Nanobody replacements against a Methanocella DUF4352 protein

A phenylalanine at the end of a run of hydrophobic loop residues was the most distinctive feature of the binding site. The target was a DUF4352 domain-containing protein from Methanocella sp. CWC-04, and the binder was a nanobody. Every structure and outcome described here was computed, not measured.

Target sequence: MCGCIGSGIARGEWGEVDGIKCKVVNVDTETIKDNKNTITVMLQNTRQDPVEFGTDCFRLNGKVQGQHYTPKSGSIKLNPGETKEYELDFSMVLFGKGAYESLEFLGPDKDGSAKYNLDQ

Starting nanobody: QVQLVQSGGGLVQAGGSLRLSCAASVRIFSNYAMGWYRQAPGKQRELVADIFSNGITIYADSGKGRFTISRDNAKNTVYLQMNRLKPEDTAVYYCHAVWQGDLYEEAWGQGTQVTVSS

Co-folded model of the target and the binder:
């Protein structure tokens, strides 16, 4: 019998949109004490050309219908083959750690979707 | 254990104002993120506004500039002031509470009808 498995990509596992690989490497939520809500991703450009895209290519989805949040504005540049760690700052959204369903990567052109499960 | 009791709402002409209230029966109200959501007939529930323990607010585009969320932690109450109401604001409005700690805990108010006539 197949057990229930949450949808989306597990923490530490790679997903990919448009040749850009992404995995979640850390979730840091100390919303009551430090007003902190950050998600650190590892990004790898598997394309042959450099890419640059905004942090608005990421979306934090809460457990409640309609809870979709964009991180603090920023820019990410990846040369071909480059792997880079990036800290996404969601500290304008201060729900507790268990209130988030997924981080979503839309790709550098915002035309795709990879969802990373945050229930762990 | 968490109860949210809403008041306010009703029928108002376009251009008018309403103030919604939501009183919470919780031990540590200041540690809850509070919000307002709405659902029009045949539509999905949508965020209207959030307010967090530190006072940061988030507004959906549909009510930005017209709606103000606020909280009174001494009265365990969150408010939504709605100004310059339009017929498209007609919906059932729900108060929502989410614990800001490590364990997920949420509660919903009973809902209140807001009807804006043209």
């Amino acid at each position: 019998m197949c057990g229930c498995i949450g949808s989306g990509i597990a923490r530490g596992e790679w997903g990919e949109v448009d040749g850009i690989k992404c995995k979640v490497v850390n979730v840091d939520t100390e919303t009551i004490k430090d007003n902190k809500n950050t998600i650190t991703v590892m990004l790898q450009n598997t394309r042959q050309d450099p890419v640059e895209f905004g942090t608005d290519c990421f979306r934090l989805n809460g457990k409640v219908q309609g809870q979709h949040y964009t991180p603090k504005s920023g820019s990410i540049k990846l040369n071909p083959g480059e792997t880079k760690e990036y800290e996404l700052d969601f500290s304008m959204v201060l729900f507790g750690k268990g209130a988030y369903e997924s981080l979503e990567f839309l790709g550098p052109d915002k035309d795709g979707s990879a969802k990373y499960n945050l229930d762990q | 254990q968490v109860q949210l009791v809403q008041s306010g709402g009703g029928l108002v002409q376009a251009g008018g104002s309403l103030r919604l209230s939501c009183a919470a029966s919780v031990r540590i109200f200041s540690n809850y993120a509070m919000g307002w959501y709405r659902q029009a007939p045949g539509k999905q529930r949508e965020l209207v506004a959030d307010i967090f323990s530190n006072g940061i607010t988030i507004y959906a585009d549909s009510g930005k500039g017209r709606f103000t969320i606020s909280r009174d932690n001494a009265k365990n109450t969150v408010y939504l002031q709605m100004n310059r109401l339009k017929p498209e604001d007609t919906a059932v409005y729900y108060c929502h509470a989410v614990w800001q700690g490590d364990l997920y805990e949420e509660a919903w108010g009973q809902g209140t009808q807001v009807t804006v006539s043209s």

Numbering ran sequentially along each chain, with no antibody scheme. In the starting model that phenylalanine, target F95, lay against binder A33, F52 and V98, one from each CDR loop, while the nanobody framework met target V64, Q65, Q67 and Y69. All replacements were in the binder. Each mutant was made from, and compared with, the best design so far, called the parent sequence.

1. The first mutant combined F to I at position 52 with I to K at position 58, both in CDR2. F52 had rested on target V93, L94 and F95, and I58 on target Y69, M92 and V93. The mutant ranked far lower and had no reliable placement. Losing a ring or adding a charge could each have disrupted this hydrophobic patch.

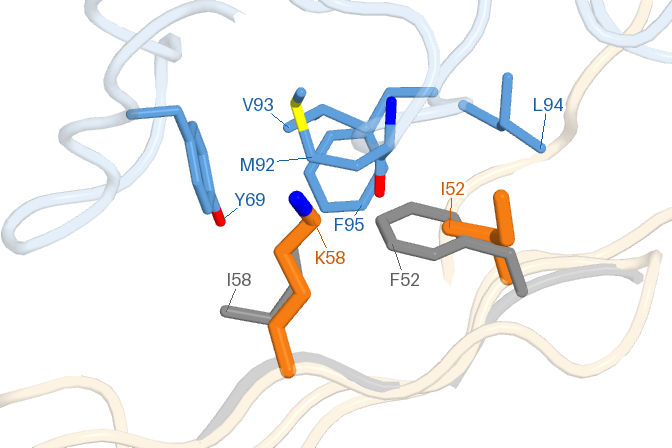
F to I at position 52 and I to K at position 58, overlaid on the parent pose near target Y69 and M92 to F95, with old side chains gray, new ones orange and target residues blue. These views use one predicted model apiece and draw its polar contacts as dashes; the text goes by what most predictions agree on, which may be fewer bonds.

2. N to D at position 54 was paired with G to E at position 101. N54 in CDR2 had contacted target N35, and G101 in CDR3 had grazed target I32, G96 and K97. The pair was computed to be strongly unfavorable. The binding geometry became uncertain, perhaps from the added negative charge or from crowding where glycine had been.

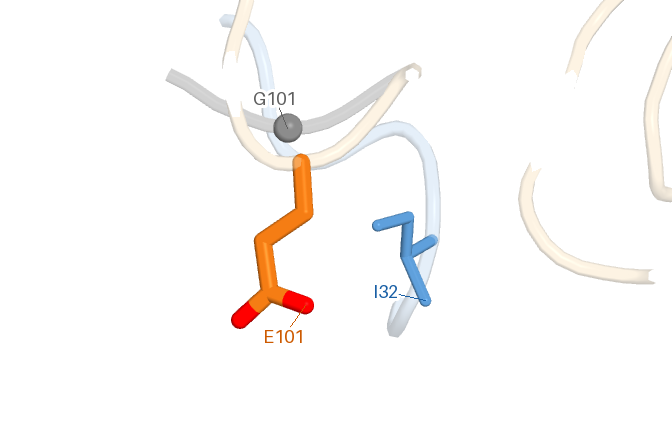
G to E at position 101, overlaid on the parent pose beside target I32.

3. I to Y at position 56 came with Y to V at position 104. I56 in CDR2 had touched target M92, while Y104 in CDR3 had lain against target K63, G98 and A99. This mutant scored far below the parent sequence, without dependable contacts. Valine may have been too short to cover the tyrosine's surface, or the new ring at 56 too bulky.

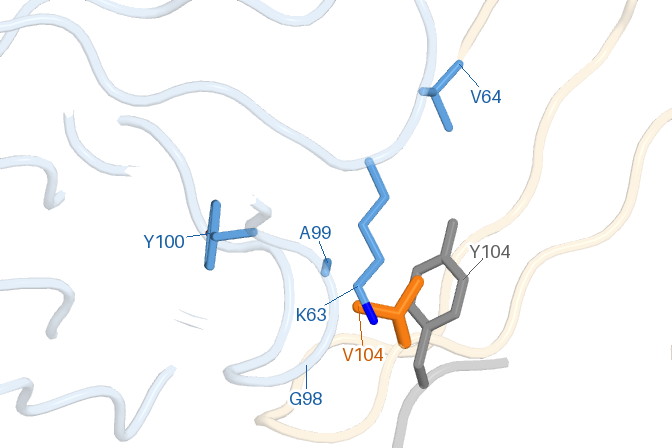
Y to V at position 104, overlaid on the parent pose near target K63, G98 and A99.

4. D to L at position 50 replaced a CDR2 aspartate that had hydrogen-bonded to target Y69. The modelled interaction got much weaker, and no clear pose emerged. A leucine side chain cannot accept a hydrogen bond, so losing that polar link was the likely cost.

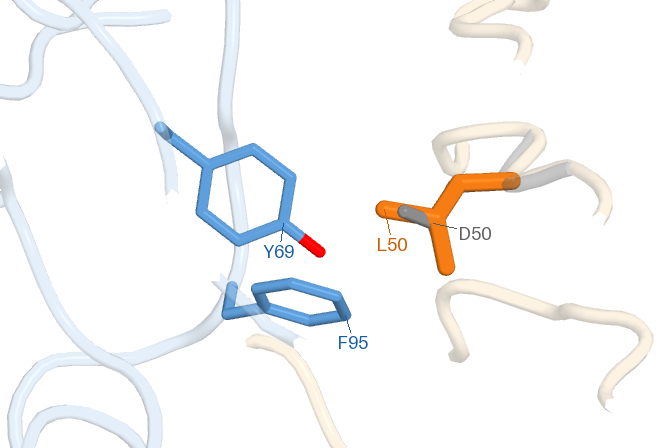
D to L at position 50, overlaid on the parent pose near target Y69 and F95.

5. F to Y at position 52 added a hydroxyl to the ring that sat against target V93, L94 and F95. The replacement was expected to hurt badly. Its contacts could not be trusted, but the hydroxyl plausibly found neither room nor a polar partner among these hydrophobic residues.

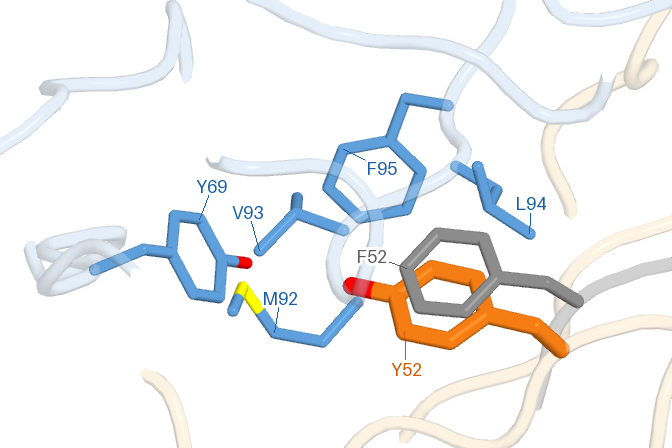
F to Y at position 52, with target Y69 and M92 to F95.

6. L to Y at position 103 changed a CDR3 residue that had made no consistent contact with the target. The mutant ranked higher and became the parent sequence. Y103 only brushed target K97, and the backbone hydrogen bond from binder Q100 to target T31 was lost, so the contacts did not explain the gain.

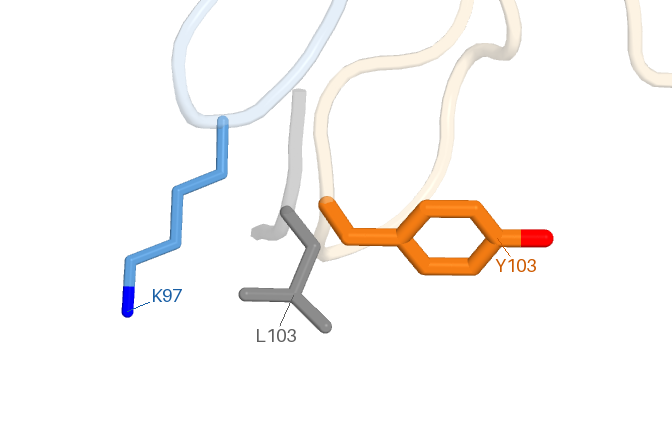
L to Y at position 103, with target K97.

7. F to Y at position 52 was tried with Y103 now present, again altering the ring that met target V93, L94 and F95. It scored far below the new parent sequence and could not be placed with confidence. The apparent intolerance of a hydroxyl here held in both backgrounds.

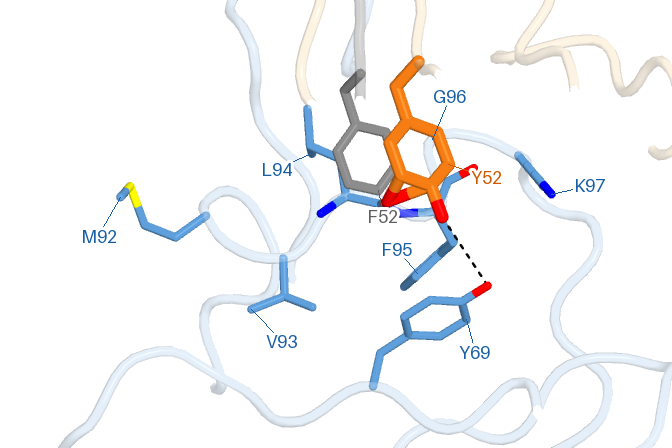
F to Y at position 52, with target Y69 and M92 to K97.

8. Q to F at position 100 accompanied Y to L at position 104. Q100 in CDR3 had touched target L94 and hydrogen-bonded to its backbone, and Y104 had covered target K63, G98 and A99. The modelled interaction got much weaker, leaving the pose in doubt. Phenylalanine could not supply glutamine's side-chain hydrogen bonding and leucine lacked tyrosine's flat face; either loss might have mattered.

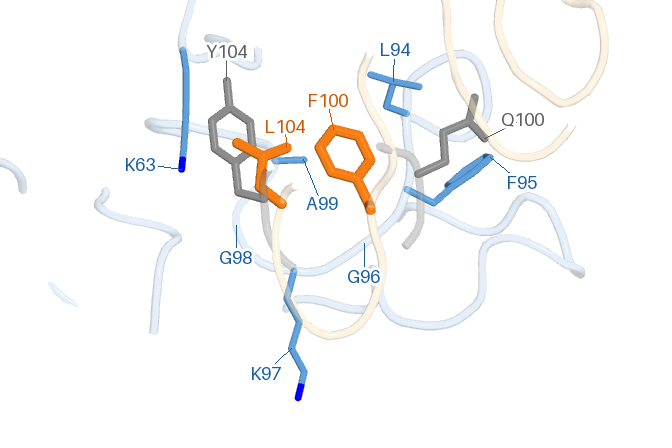
Q to F at position 100 and Y to L at position 104, with target K63 and L94 to A99.

9. T to K at position 57 was combined with Y to S at position 104. T57 in CDR2 had no regular target partner, whereas Y104 had leaned on target K63, G98 and A99. The mutant ranked far lower and gave no trustworthy complex. Removing the ring seemed the likelier cause, although the lysine was not tested alone.

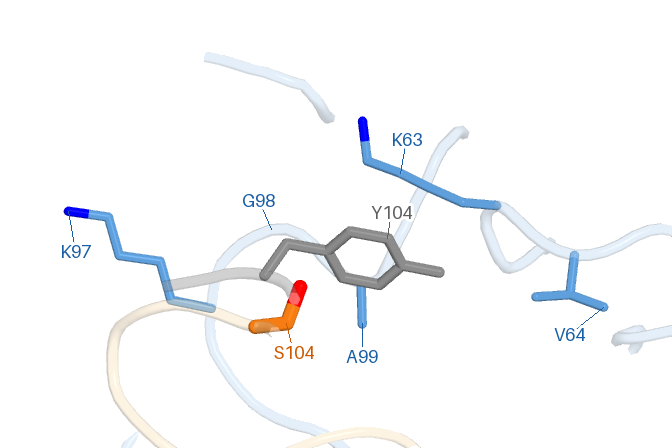
Y to S at position 104, overlaid on the parent pose near target K63, G98 and A99.

10. This mutant carried N to Y at position 54 and H to Q at position 96. N54 had lightly touched target N35 and L94, and H96, at the base of CDR3, had met target V64. The combination was computed to be highly unfavorable, with no settled orientation. Tyrosine may have crowded the edge of the site, or glutamine may have suited the valine poorly.

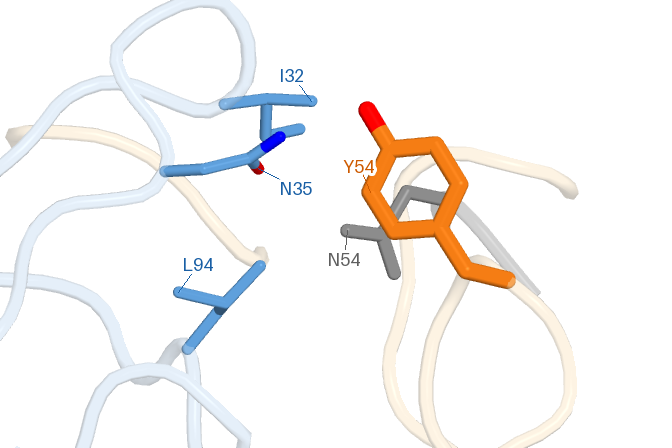
N to Y at position 54, with target I32, N35 and L94.

11. I to T at position 58 put a smaller, more polar side chain where isoleucine had bridged target Y69, M92 and V93. The mutant scored far below the parent sequence. The pose shifted, and T58 held no lasting contact with the target. This suggested that isoleucine's nonpolar bulk had helped fix the nanobody's orientation.

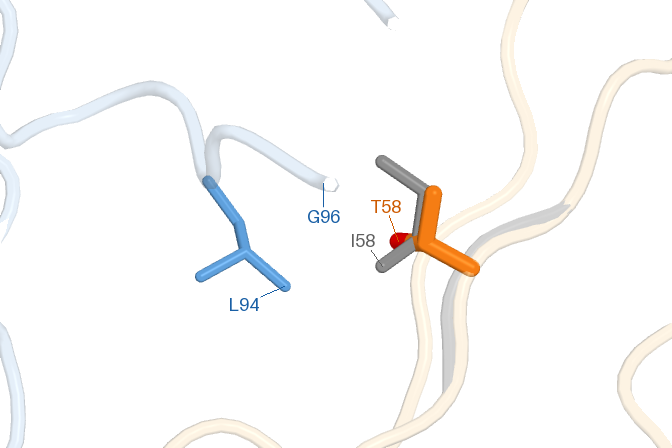
I to T at position 58, with the parent binder overlaid on the new pose near target L94 and G96.

12. F to L at position 52 kept a hydrophobic residue opposite target V93, L94 and F95 but removed the ring. The modelled interaction got far weaker, and the placement was unreliable. Hydrophobicity alone was apparently insufficient; together with the tyrosine mutants, this pointed to a need for phenylalanine's particular shape.

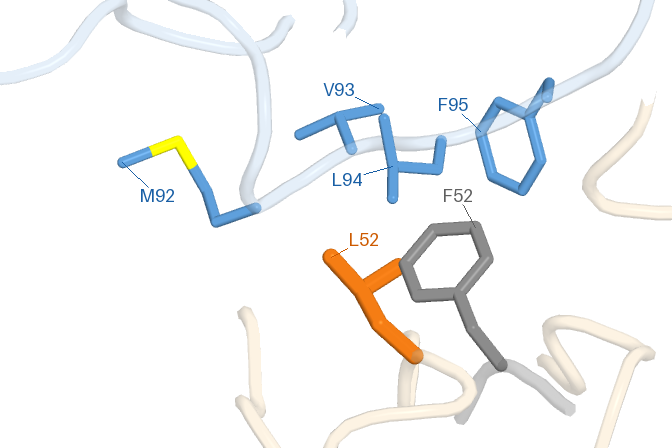
F to L at position 52, with target M92 to F95.

13. D to Y at position 102 altered a CDR3 residue in only glancing contact with target K97. It was expected to hurt severely, and no convincing pose was found. So slight a contact did not explain the drop, though aspartate may have attracted the lysine or supported the CDR3 turn.

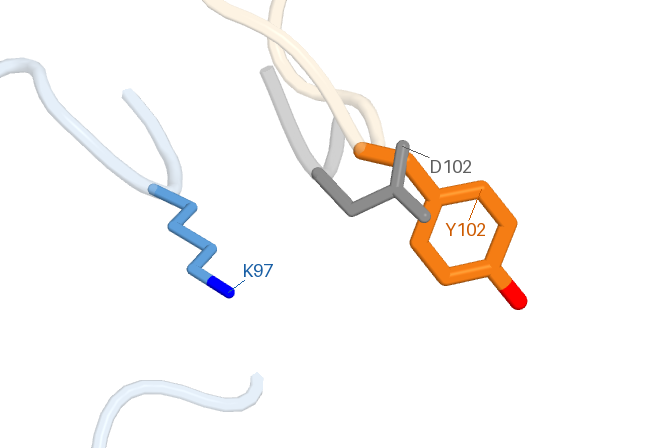
D to Y at position 102, overlaid on the parent pose beside target K97.

14. W to I at position 99 went with E to S at position 106, both in CDR3. W99 had lacked a persistent target contact, and E106 had just reached target V64. The mutant ranked far lower, its arrangement on the target unresolved. Direct contacts offered little explanation, but either residue might have supported the loop's shape.

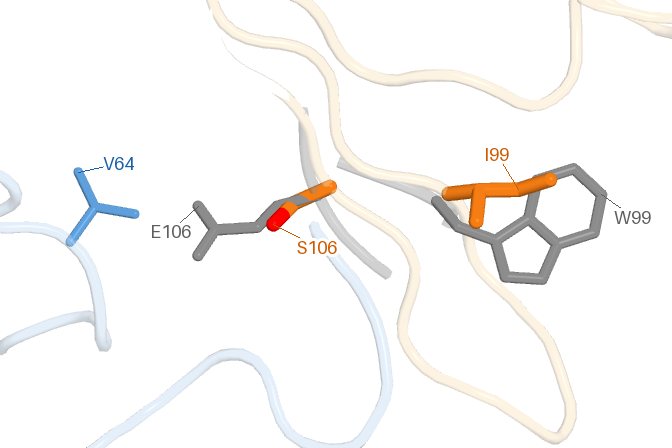
W to I at position 99 and E to S at position 106, overlaid on the parent pose near target V64.

15. N to D at position 54 was joined by G to R at position 101. N54 had skimmed target N35 and L94, and in this parent sequence G101 shared a backbone-to-backbone hydrogen bond with target K97. The pair was computed to be very unfavorable and yielded no dependable pose. Both charges at 101 had now fared poorly, hinting at a steric problem, but D54 was present each time.

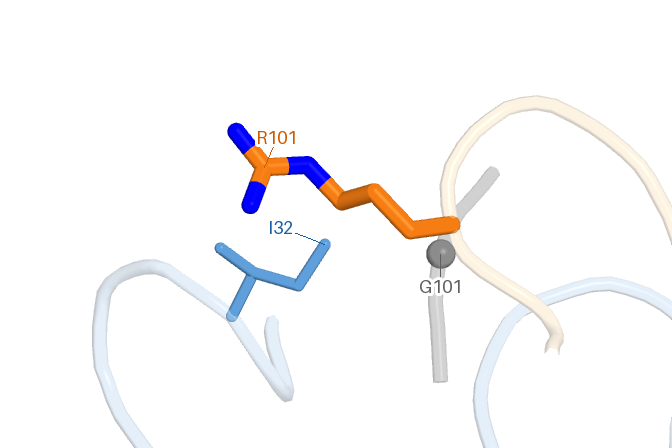
G to R at position 101, overlaid on the parent pose beside target I32.

16. I to G at position 56 was coupled with H to L at position 96. I56 had rested against target M92, and H96 against target V64. The modelled interaction got stronger, and both replacements joined Y103 in the parent sequence. G56 made no steady contact, while L96 still met V64. Leucine may have matched the nonpolar valine better, or glycine may have eased the CDR2 turn; neither was tested separately.

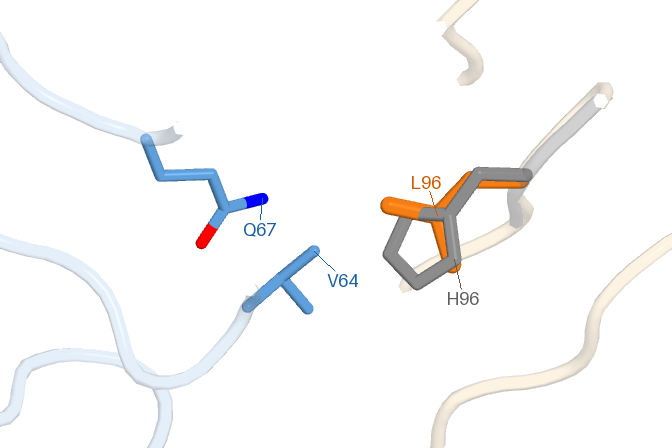
H to L at position 96, with target V64 and Q67.

17. G to D at position 101 changed only the glycine whose backbone bonded to that of target K97. The mutant scored far below the parent sequence, and its contacts were uncertain. In line with the glutamate and arginine mutants, this suggested that the loop needed glycine's small size or backbone freedom to approach the target.

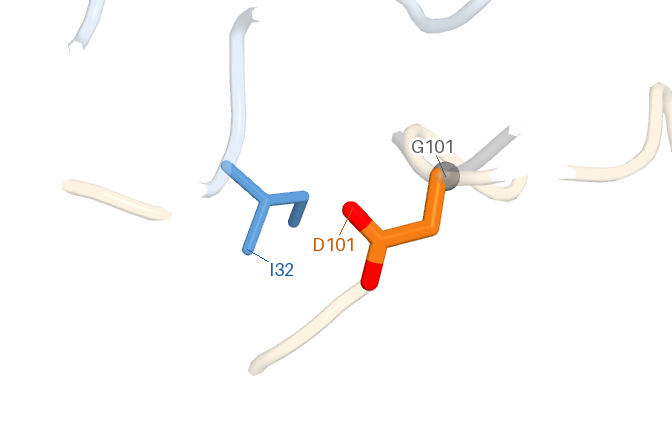
G to D at position 101, overlaid on the parent pose beside target I32.

18. D to W at position 50 was made alongside Q to L at position 100. D50 had touched and hydrogen-bonded to target Y69, while Q100 had contacted target I32 and L94 and bonded to the L94 backbone. The mutant ranked far lower, with no well-defined pose. Lost hydrogen bonds or tryptophan's bulk could have been responsible.

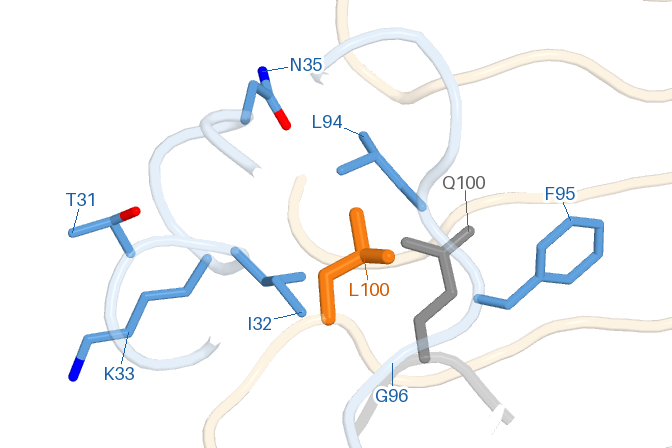
Q to L at position 100, with target T31, I32, L94 and F95.

The best design overall was mutant 16, which carried I to G at position 56, H to L at position 96 and L to Y at position 103. It ranked far higher than the starting nanobody, and its interface was predicted with confidence.

Final nanobody: QVQLVQSGGGLVQAGGSLRLSCAASVRIFSNYAMGWYRQAPGKQRELVADIFSNGGTIYADSGKGRFTISRDNAKNTVYLQMNRLKPEDTAVYYCLAVWQGDYYEEAWGQGTQVTVSS

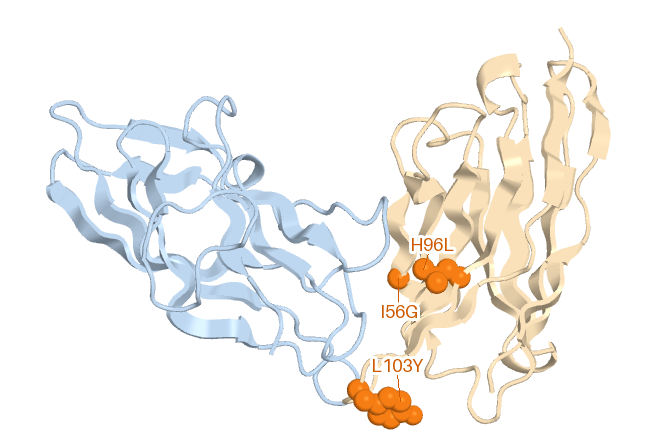
The final complex, with the target pale blue, the binder pale orange and side chains that differ from the start as orange spheres.

The predictions favored a binder that covered the target's hydrophobic M92 to F95 stretch with closely fitting nonpolar side chains: phenylalanine at 52 and isoleucine at 58, with the unvaried binder A33 and V98 also against target F95. Beside this patch they favored aspartate at 50, hydrogen-bonded to target Y69. Binder L96, Y37 and W108 surrounded target V64, and framework Y37 and Q44 hydrogen-bonded to target Q67 and Q65, respectively.

In CDR3, the predictions favored glycine at 101 and aspartate at 102, with the backbones of binder W99 and G101 bonded to those of target G96 and K97. Glutamine at 100, reaching the target L94 backbone, and tyrosine at 104, over target K63, G98 and A99, also appeared worth keeping, though both were only replaced in double mutants. Predicted gains came from tyrosine at 103 and from glycine at 56 together with leucine at 96. The changes to avoid were reshaping the ring at 52, putting a polar residue at 58, trading the hydrogen-bonding side chains at 50 or 100 for hydrophobic ones, adding a charged side chain at 101, placing tyrosine at 102 and shrinking the residue at 104.